# Variants of a nanobody against a Helicobacter DUF4333 domain-containing protein

Target sequence: MKKLGAFVMSVVVTGMLSGCFDSTPSCDNKVITQHLNDVLTELYKNVATFSLSEYKTERVDDNAKKVTCQAKISVTAFGQTNTDILRYTAQNTGKDIEVEILDD

Starting nanobody: EVQLVESGGGVVQPGGSLRLSCAASGFTISSSYMYWYRQAAGIERELIASIFPGGNTYYVKSVKGRFTISRDNSENTMYLQMNSLRAEDTGLYYCAKPESKSFVKPLLFPENNFYWGQGTLVTVSS

Modelled complex:
């Protein structure tokens, strides 16, 4: 069996807001957090429920207009709740905001 | 090194039974969450059952009452007893051990957060 290193799961936010932003997005931006919720709902849908809270900025790259973020995620499955840190990035590409959930 | 080896798959008629085995090495099976997944052709792997370190079990609705997960700690082996098999149970069956003590990341990103066996094929056909 192989154990793979960190992988990236991408979510692209397209066309939901008129006009692309010229700045680096914030980690708790409502468009970004709604897309996180949509993706997580799809991934956990038949096995678990979840909640997100405690958004934090880990790193800002203003040249790339990209922010690396953390959020507390509480996942309920099997009658138990486990809590962990979800890491993700948000990047203003000039055309849209790209959100990537990090598997690390 | 963690290794998982599934066995016991085969061809069976509807209504029949099979018992799958998952021989574990490199860790103590009773100290970990353990899972059974299955994968039908063209579909992502789906969770079907789990057993907790304390022995509690969980089943998805489609198999609850028909499948029983168990383990033999002296053989370091997990089992899946499958009764009343149906055509929709056809698929490749995997046992899995999470890389972490929690299920948050394994359930979110199963491909990269479990140790997987190679799978054992179950075919239910009339």
């Amino acid at each position: 069996m192989k154990k793979l290193g960190a992988f990236v799961m991408s979510v692209v936010v397209t066309g939901m807001l008129s006009g692309c932003f010229d700045s680096t997005p914030s980690c708790d931006n409502k468009v970004i957090t709604q897309h996180l919720n949509d993706v997580l709902t799809e991934l956990y849908k038949n096995v678990a429920t979840f909640s997100l809270s405690e958004y934090k900025t880990e790193r800002v790259d203003d040249n790339a207009k990209k922010v690396t973020c953390q959020a507390k995620i509480s996942v309920t499955a099997f009658g138990q709740t486990n809590t962990d840190i979800l890491r993700y990035t948000a990047q203003n590409t000039g055309k849209d905001i790209e959100v990537e959930i990090l598997d690390d | 090194e963690v290794q998982l080896v599934e066995s016991g798959g085969g061809v069976v008629q509807p209504g029949g039974s099979l018992r799958l085995s998952c021989a574990a090495s490199g860790f103590t099976i009773s100290s970990s969450y353990m899972y059974w997944y299955r994968q039908a052709a063209g579909i992502e792997r789906e969770l079907i059952a789990s057993i907790f370190p304390g022995g509690n079990t969980y089943y998805v609705k489609s198999v609850k009452g028909r499948f029983t997960i168990s383990r033999d700690n002296s053989e370091n082996t997990m089992y899946l007893q499958m009764n009343s098999l149906r055509a929709e149970d056809t698929g490749l069956y995997y046992c899995a051990k999470p890389e972490s003590k929690s299920f948050v990341k394994p359930l979110l990103f199963p491909e990269n957060n479990f140790y997987w066996g190679q799978g054992t094929l179950v075919t239910v056909s009339s």

The site spanned a target helix (Leu40, Leu43, Tyr44), neighboring strands and the Phe78 loop. The nanobody's CDR3 lay across the helix and strands, while CDR1 and CDR2 faced target Phe78 and Gln80. All structures and binding changes were computed, not measured. Numbering is sequential along each chain, with no antibody scheme, and residues are the nanobody's unless marked as the target's.

## The Phe78 loop and the target's C-terminus

The first mutant changed tyrosine 35 to lysine and phenylalanine 114 to glycine, a large predicted setback. Tyr35 had rested against target Phe78, whereas Phe114 had no lasting contact. The mutant could not be placed reliably, and neither mutation was isolated.

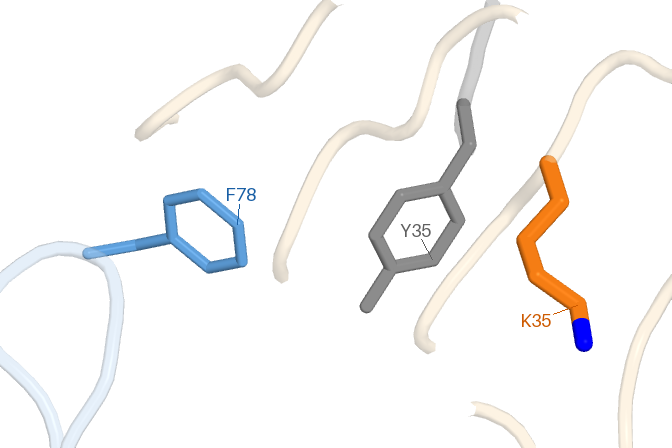
Tyrosine 35 to lysine beside target Phe78, with the old side chain gray, the new one orange and target residues blue. In every panel, a dashed line is a polar contact in that particular model; the text goes by what most predictions agree on, which may be fewer bonds.

Changing lysine 105 to phenylalanine pushed predicted binding sharply downward. This CDR3 lysine had hydrogen-bonded to the backbone of target Asp104. No dependable complex emerged, perhaps because a nonpolar ring suited this acidic edge poorly.

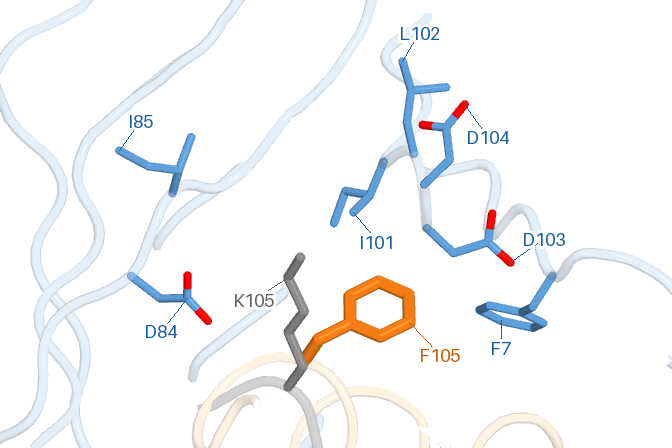
Lysine 105 to phenylalanine near target Asp84, Asp103 and Asp104.

Mutating phenylalanine 52 to asparagine and serine 100 to arginine enhanced predicted affinity, and both were carried forward. In CDR2, Phe52 had lain against target Phe78 and Gln80; Asn52 only grazed the latter. Arg100 in CDR3 newly brushed target Asp104. Charge attraction may have helped, but these faint contacts did not explain the gain.

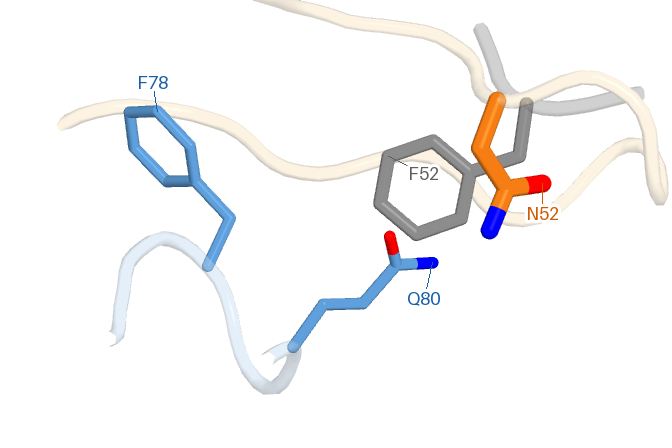
Phenylalanine 52 to asparagine beside target Phe78 and Gln80.

## CDR3 and the target strands

The mutant with valine 104 to tyrosine and asparagine 112 to valine was expected to bind far more weakly than the best design so far. Val104 had nestled against target Val75, Asn82 and Asp84, its backbone bonded to target Tyr44, while Asn112 had skimmed target Lys3 and Phe7. The new binding mode was unresolved; tyrosine may have been too bulky.

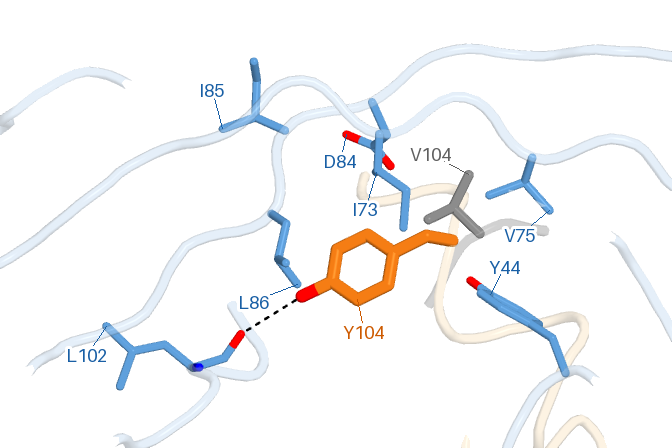
Valine 104 to tyrosine among target Tyr44, Val75 and Asp84.

Phenylalanine 103 to tryptophan with asparagine 112 to arginine amounted to a major computed setback. Phe103 had fitted against target Val75, Ala77, Gln80 and Asn82, with a backbone hydrogen bond to the last. No reliable arrangement was found, possibly because the larger ring crowded this patch.

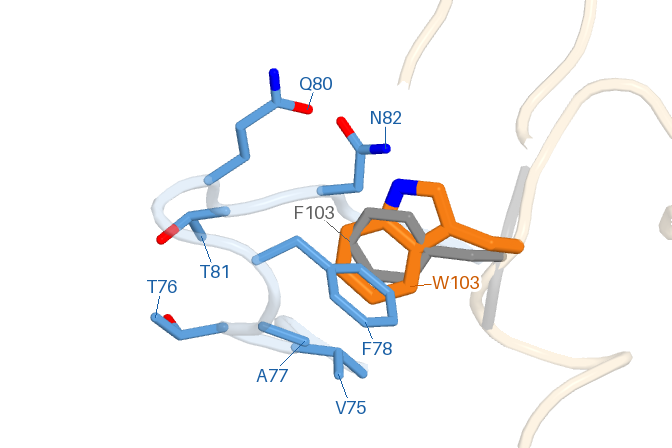
Phenylalanine 103 to tryptophan near target Val75, Ala77 and Asn82.

On its own, asparagine 113 to serine drove modelled binding steeply down. Asn113 had hydrogen-bonded to target Asp103, and the mutant's placement was uncertain. Serine, although polar, was probably too short to keep that bond.

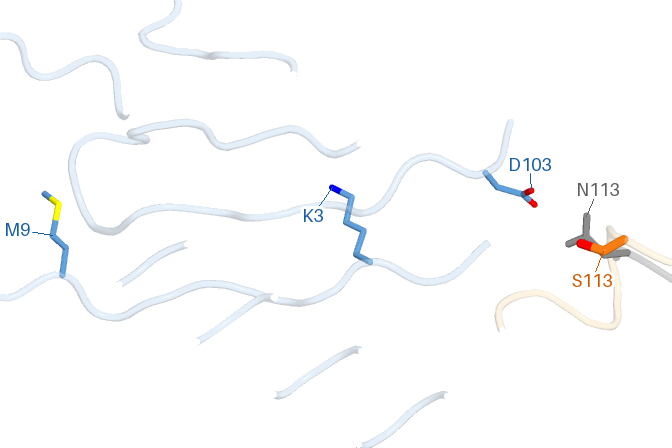
Asparagine 113 to serine near target Lys3, Met9 and Asp103.

Mutating tyrosine 33 to isoleucine and phenylalanine 103 to tyrosine reduced predicted affinity. Position 33 in CDR1 traded a hydrogen bond to target Gln80 for packing against target Phe78. Tyr103 kept much of the ring's packing and hydrogen-bonded to target Asn82 and the backbone of target Val75, Ala77 and Gln80. Elsewhere, Tyr58 gained a bond to the backbone of target Asn46, and Phe109 left target Met9. The added bonds may not have repaid the cost of removing water from a hydroxyl group.

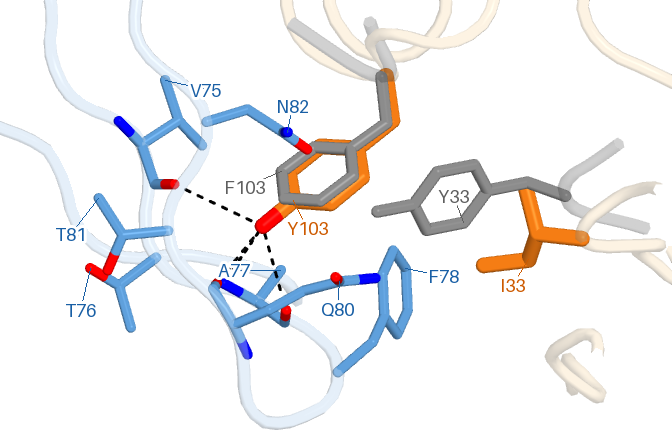
Phenylalanine 103 to tyrosine and tyrosine 33 to isoleucine around target Val75, Phe78 and Gln80.

Much weaker binding than the best design so far was predicted for asparagine 52 to arginine with phenylalanine 109 to aspartate. Asp109 lost the ring's contacts with target Met9 and Ile101, a nonpolar surface likely to disfavor a charge. Arg52 packed and hydrogen-bonded with target Gln80, and Tyr33 and Lys105 also gained bonds. However, Leu47, Leu108 and Asn113 lost their interactions with target Val47, Leu40 and Asp103, respectively.

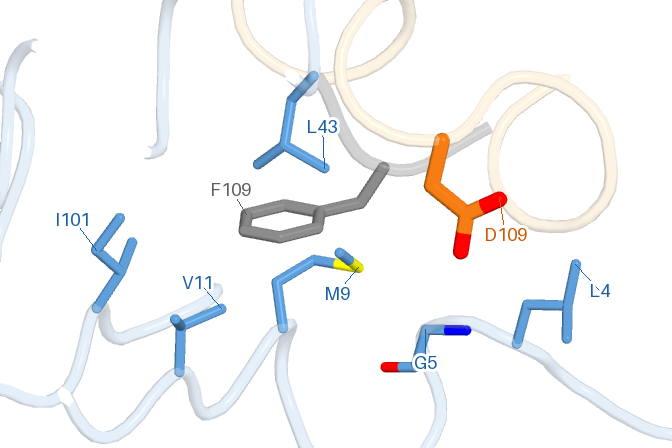
Phenylalanine 109 to aspartate near target Met9, Leu43 and Ile101.

For asparagine 52 to aspartate with asparagine 113 to serine, the prediction was a severe setback. No trustworthy complex was obtained. Replacing Asn113, the partner of target Asp103, had already been costly alone, so the contribution of Asp52 remained unknown.

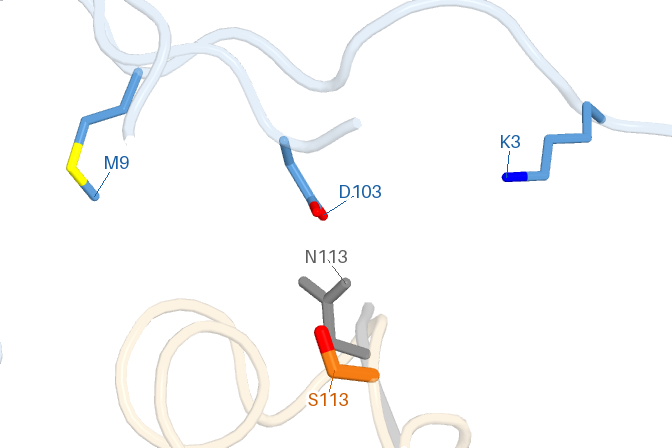
Asparagine 113 to serine with target Lys3, Met9 and Asp103.

Phenylalanine 103 to lysine with lysine 105 to histidine sent computed binding far lower. The mutant had no well-defined position. Lys105 had only brushed target Asp84 and Asp104 in the best design so far, making loss of the ring against target Val75 and Ala77 the likelier cause.

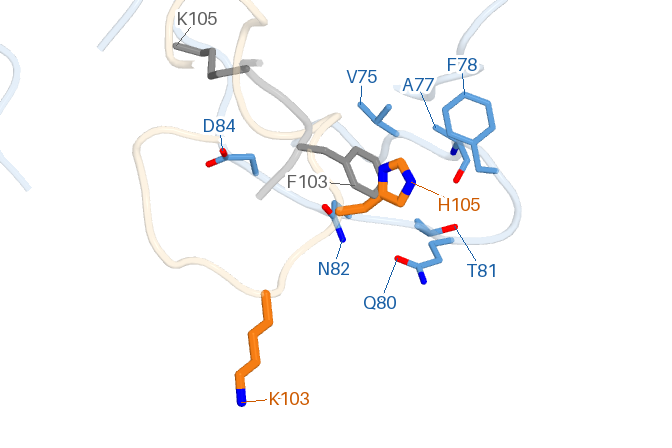
Phenylalanine 103 to lysine and lysine 105 to histidine, overlaid on the earlier pose near target Val75, Asn82 and Asp84.

The phenylalanine 109 to tryptophan mutation greatly reduced predicted affinity. Phe109 had sat against target Met9 and Ile101, and the mutant could not be positioned with confidence. Aromatic character alone seemed insufficient, suggesting a requirement for shape.

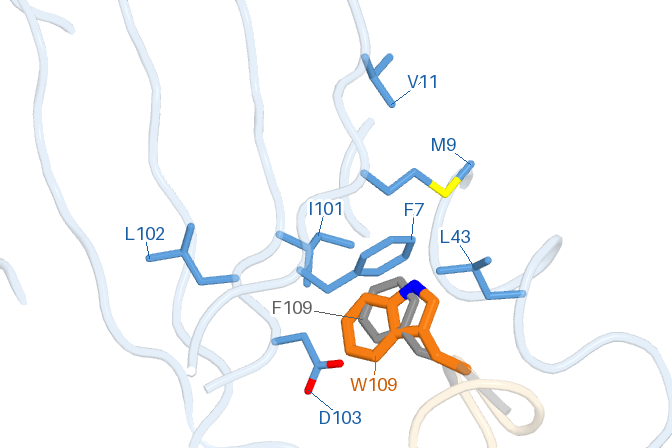
Phenylalanine 109 to tryptophan among target Phe7, Met9 and Ile101.

A mutant combining phenylalanine 103 to tryptophan and lysine 105 to arginine was expected to bind far more weakly than the best design so far. Its contacts could not be assigned. Arginine preserved the charge near target Asp84 and Asp104, so suspicion again fell on the enlarged ring.

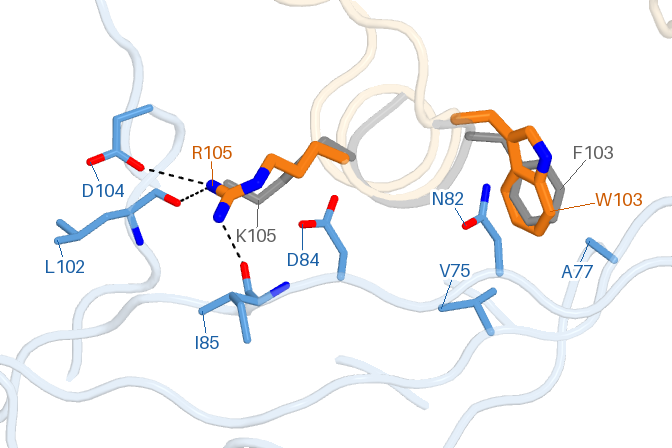
Phenylalanine 103 to tryptophan and lysine 105 to arginine near target Val75, Asn82 and Asp104.

Asparagine 52 to glutamine with phenylalanine 109 to valine was a large modelled setback. No convincing structure resulted. Valine may have been too small to bridge target Met9 and Ile101, although an effect of Gln52 could not be excluded.

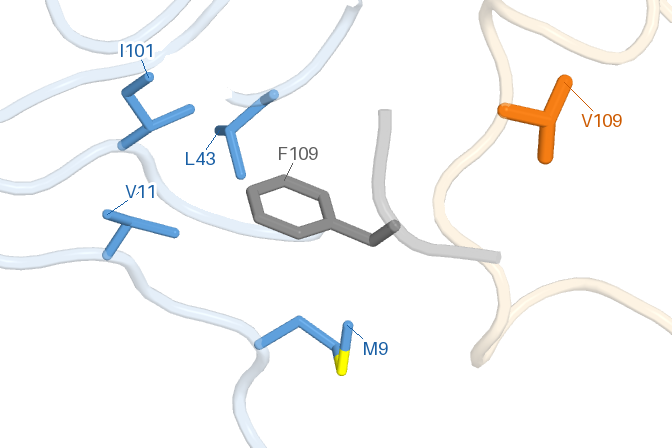
Phenylalanine 109 to valine, overlaid on the earlier pose near target Met9 and Ile101.

## Around target Phe78, Gln80 and Asn82

Changing serine 50 to methionine pushed predicted binding upward, and the mutation was kept. Ser50 in CDR2 had scarcely reached target Phe78, whereas Met50 packed against it. The longer, flexible, nonpolar side chain probably covered more of the ring.

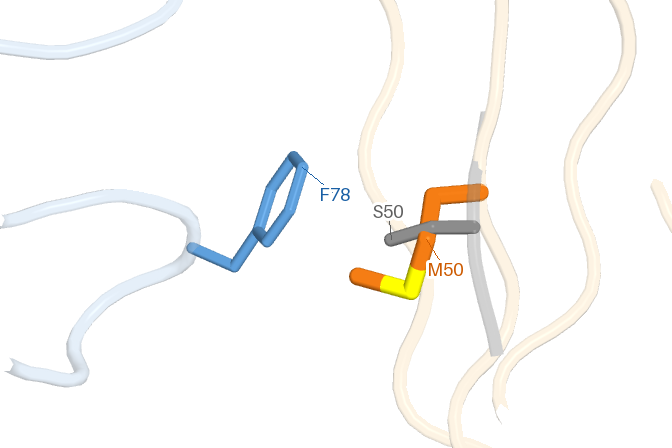
Serine 50 to methionine beside target Phe78.

Mutating phenylalanine 103 to tyrosine and phenylalanine 109 to methionine sharply reduced computed affinity. Phe103 had covered the target patch from Val75 to Asn82, and Phe109 had met target Ile101 and Asp103. Without a credible model of the complex, the loss could be traced to neither alone.

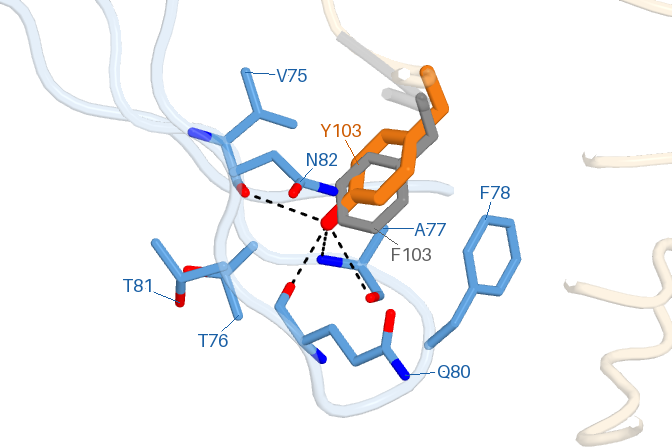
Phenylalanine 103 to tyrosine near target Val75, Phe78 and Asn82.

The mutant with glutamate 99 to isoleucine and phenylalanine 103 to threonine was expected to fall far short of the best design so far. Position 99 in CDR3 had no persistent contact in either form. Thr103 hydrogen-bonded to target Asn82 but lost all the ring's packing, the probable main cost. Ser102 also lost its bond to target Asn82, and a new salt bridge from Lys105 to target Asp104 did not compensate.

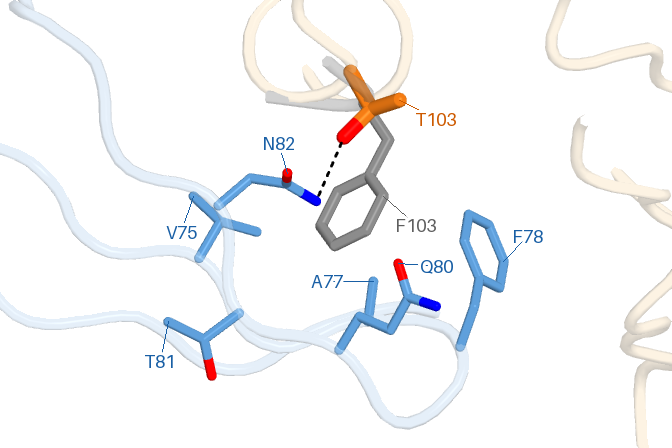
Phenylalanine 103 to threonine near target Val75, Ala77 and Asn82.

Phenylalanine 103 to valine with lysine 105 to leucine gave a major predicted setback. The binding geometry was indeterminate. Valine presumably covered less of the target patch around Val75, while leucine removed a positive charge near target Asp84 and Asp104.

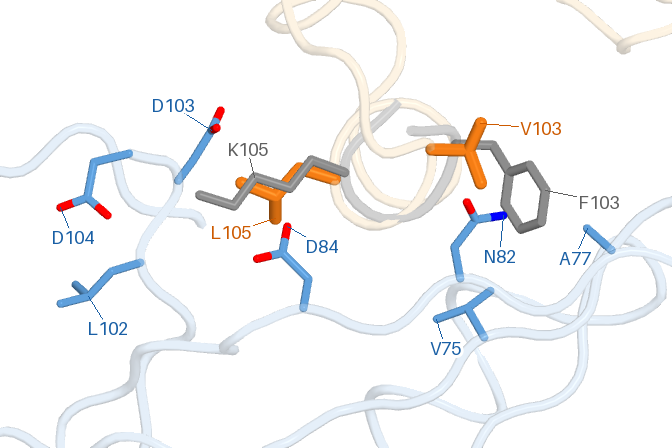
Phenylalanine 103 to valine and lysine 105 to leucine near target Val75, Asp84 and Asp104.

Tyrosine 33 to histidine with glutamate 99 to arginine raised modelled binding, and both were retained. His33 only grazed target Gln80, losing the tyrosine's hydrogen bond, and position 99 still had no stable contact. The contacts did not account for the gain, though reversing the charge may have suited the site's acidic residues.

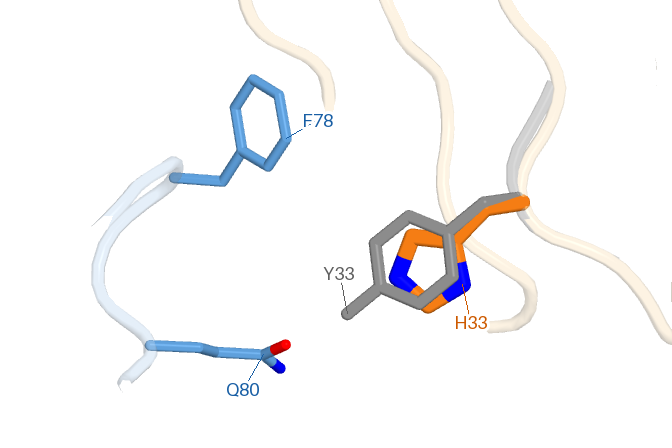
Tyrosine 33 to histidine beside target Phe78 and Gln80.

The tyrosine 35 to histidine mutant was expected to bind more weakly than the best design so far. Tyr35 had leaned on target Phe78, whereas His35 made no sustained contact. The smaller, more polar ring apparently could not maintain that packing.

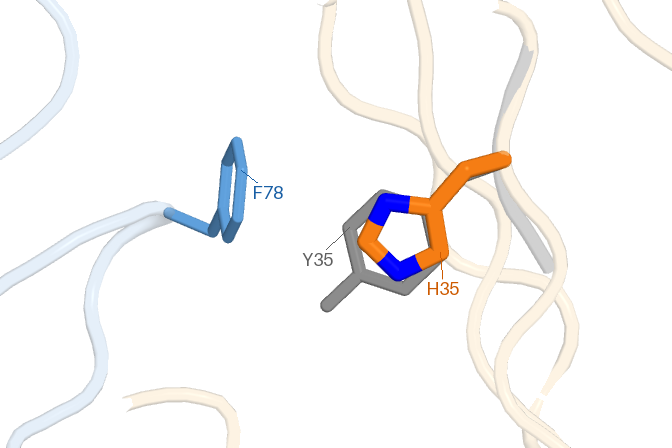
Tyrosine 35 to histidine beside target Phe78.

## The whole interface

The best design overall carried tyrosine 33 to histidine, serine 50 to methionine, phenylalanine 52 to asparagine, glutamate 99 to arginine and serine 100 to arginine. Its predicted binding was far better than the starting nanobody's, and its interface was modelled with confidence.

Final sequence: EVQLVESGGGVVQPGGSLRLSCAASGFTISSSHMYWYRQAAGIERELIAMINPGGNTYYVKSVKGRFTISRDNSENTMYLQMNSLRAEDTGLYYCAKPRRKSFVKPLLFPENNFYWGQGTLVTVSS

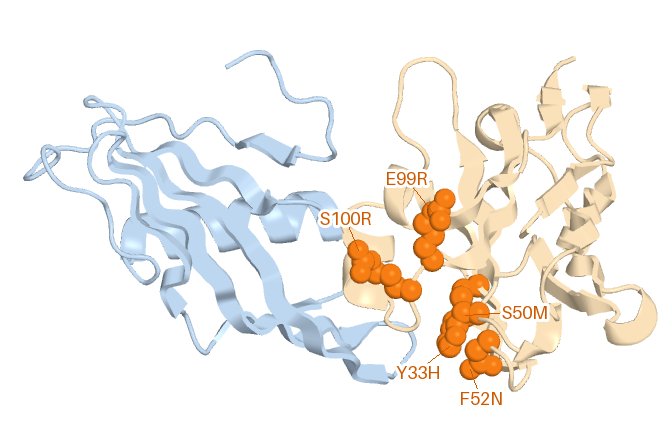
The final complex, with the target pale blue, the nanobody pale orange and side chains that differ from the start as orange spheres.

The predictions favored a closely fitted, nonpolar CDR3 core. Phe103 and Val104 lay against target Val75 and Asn82, Leu107 and Leu108 (never varied) against the target helix, and Phe109 against target Met9 and Ile101. At the acidic edge, they favored the hydrogen-bond donors Lys105 and Asn113, which reached target Asp104 and Asp103. Target Phe78 was best surrounded by aromatic and nonpolar side chains, with Met50 joining Tyr35, Leu47 and Tyr58. Arginines at 99 and 100 and smaller polar residues at 33 and 52 were favored only as parts of paired mutations.

The predictions argued against enlarging Phe109, shortening Asn113, putting a nonpolar ring at 105 or giving up the packing of Tyr35. Every mutant that replaced Phe103 or Val104 also fared worse, although each carried a second mutation. Overall, they favored leaving the CDR3 core intact and adjusting the residues around it.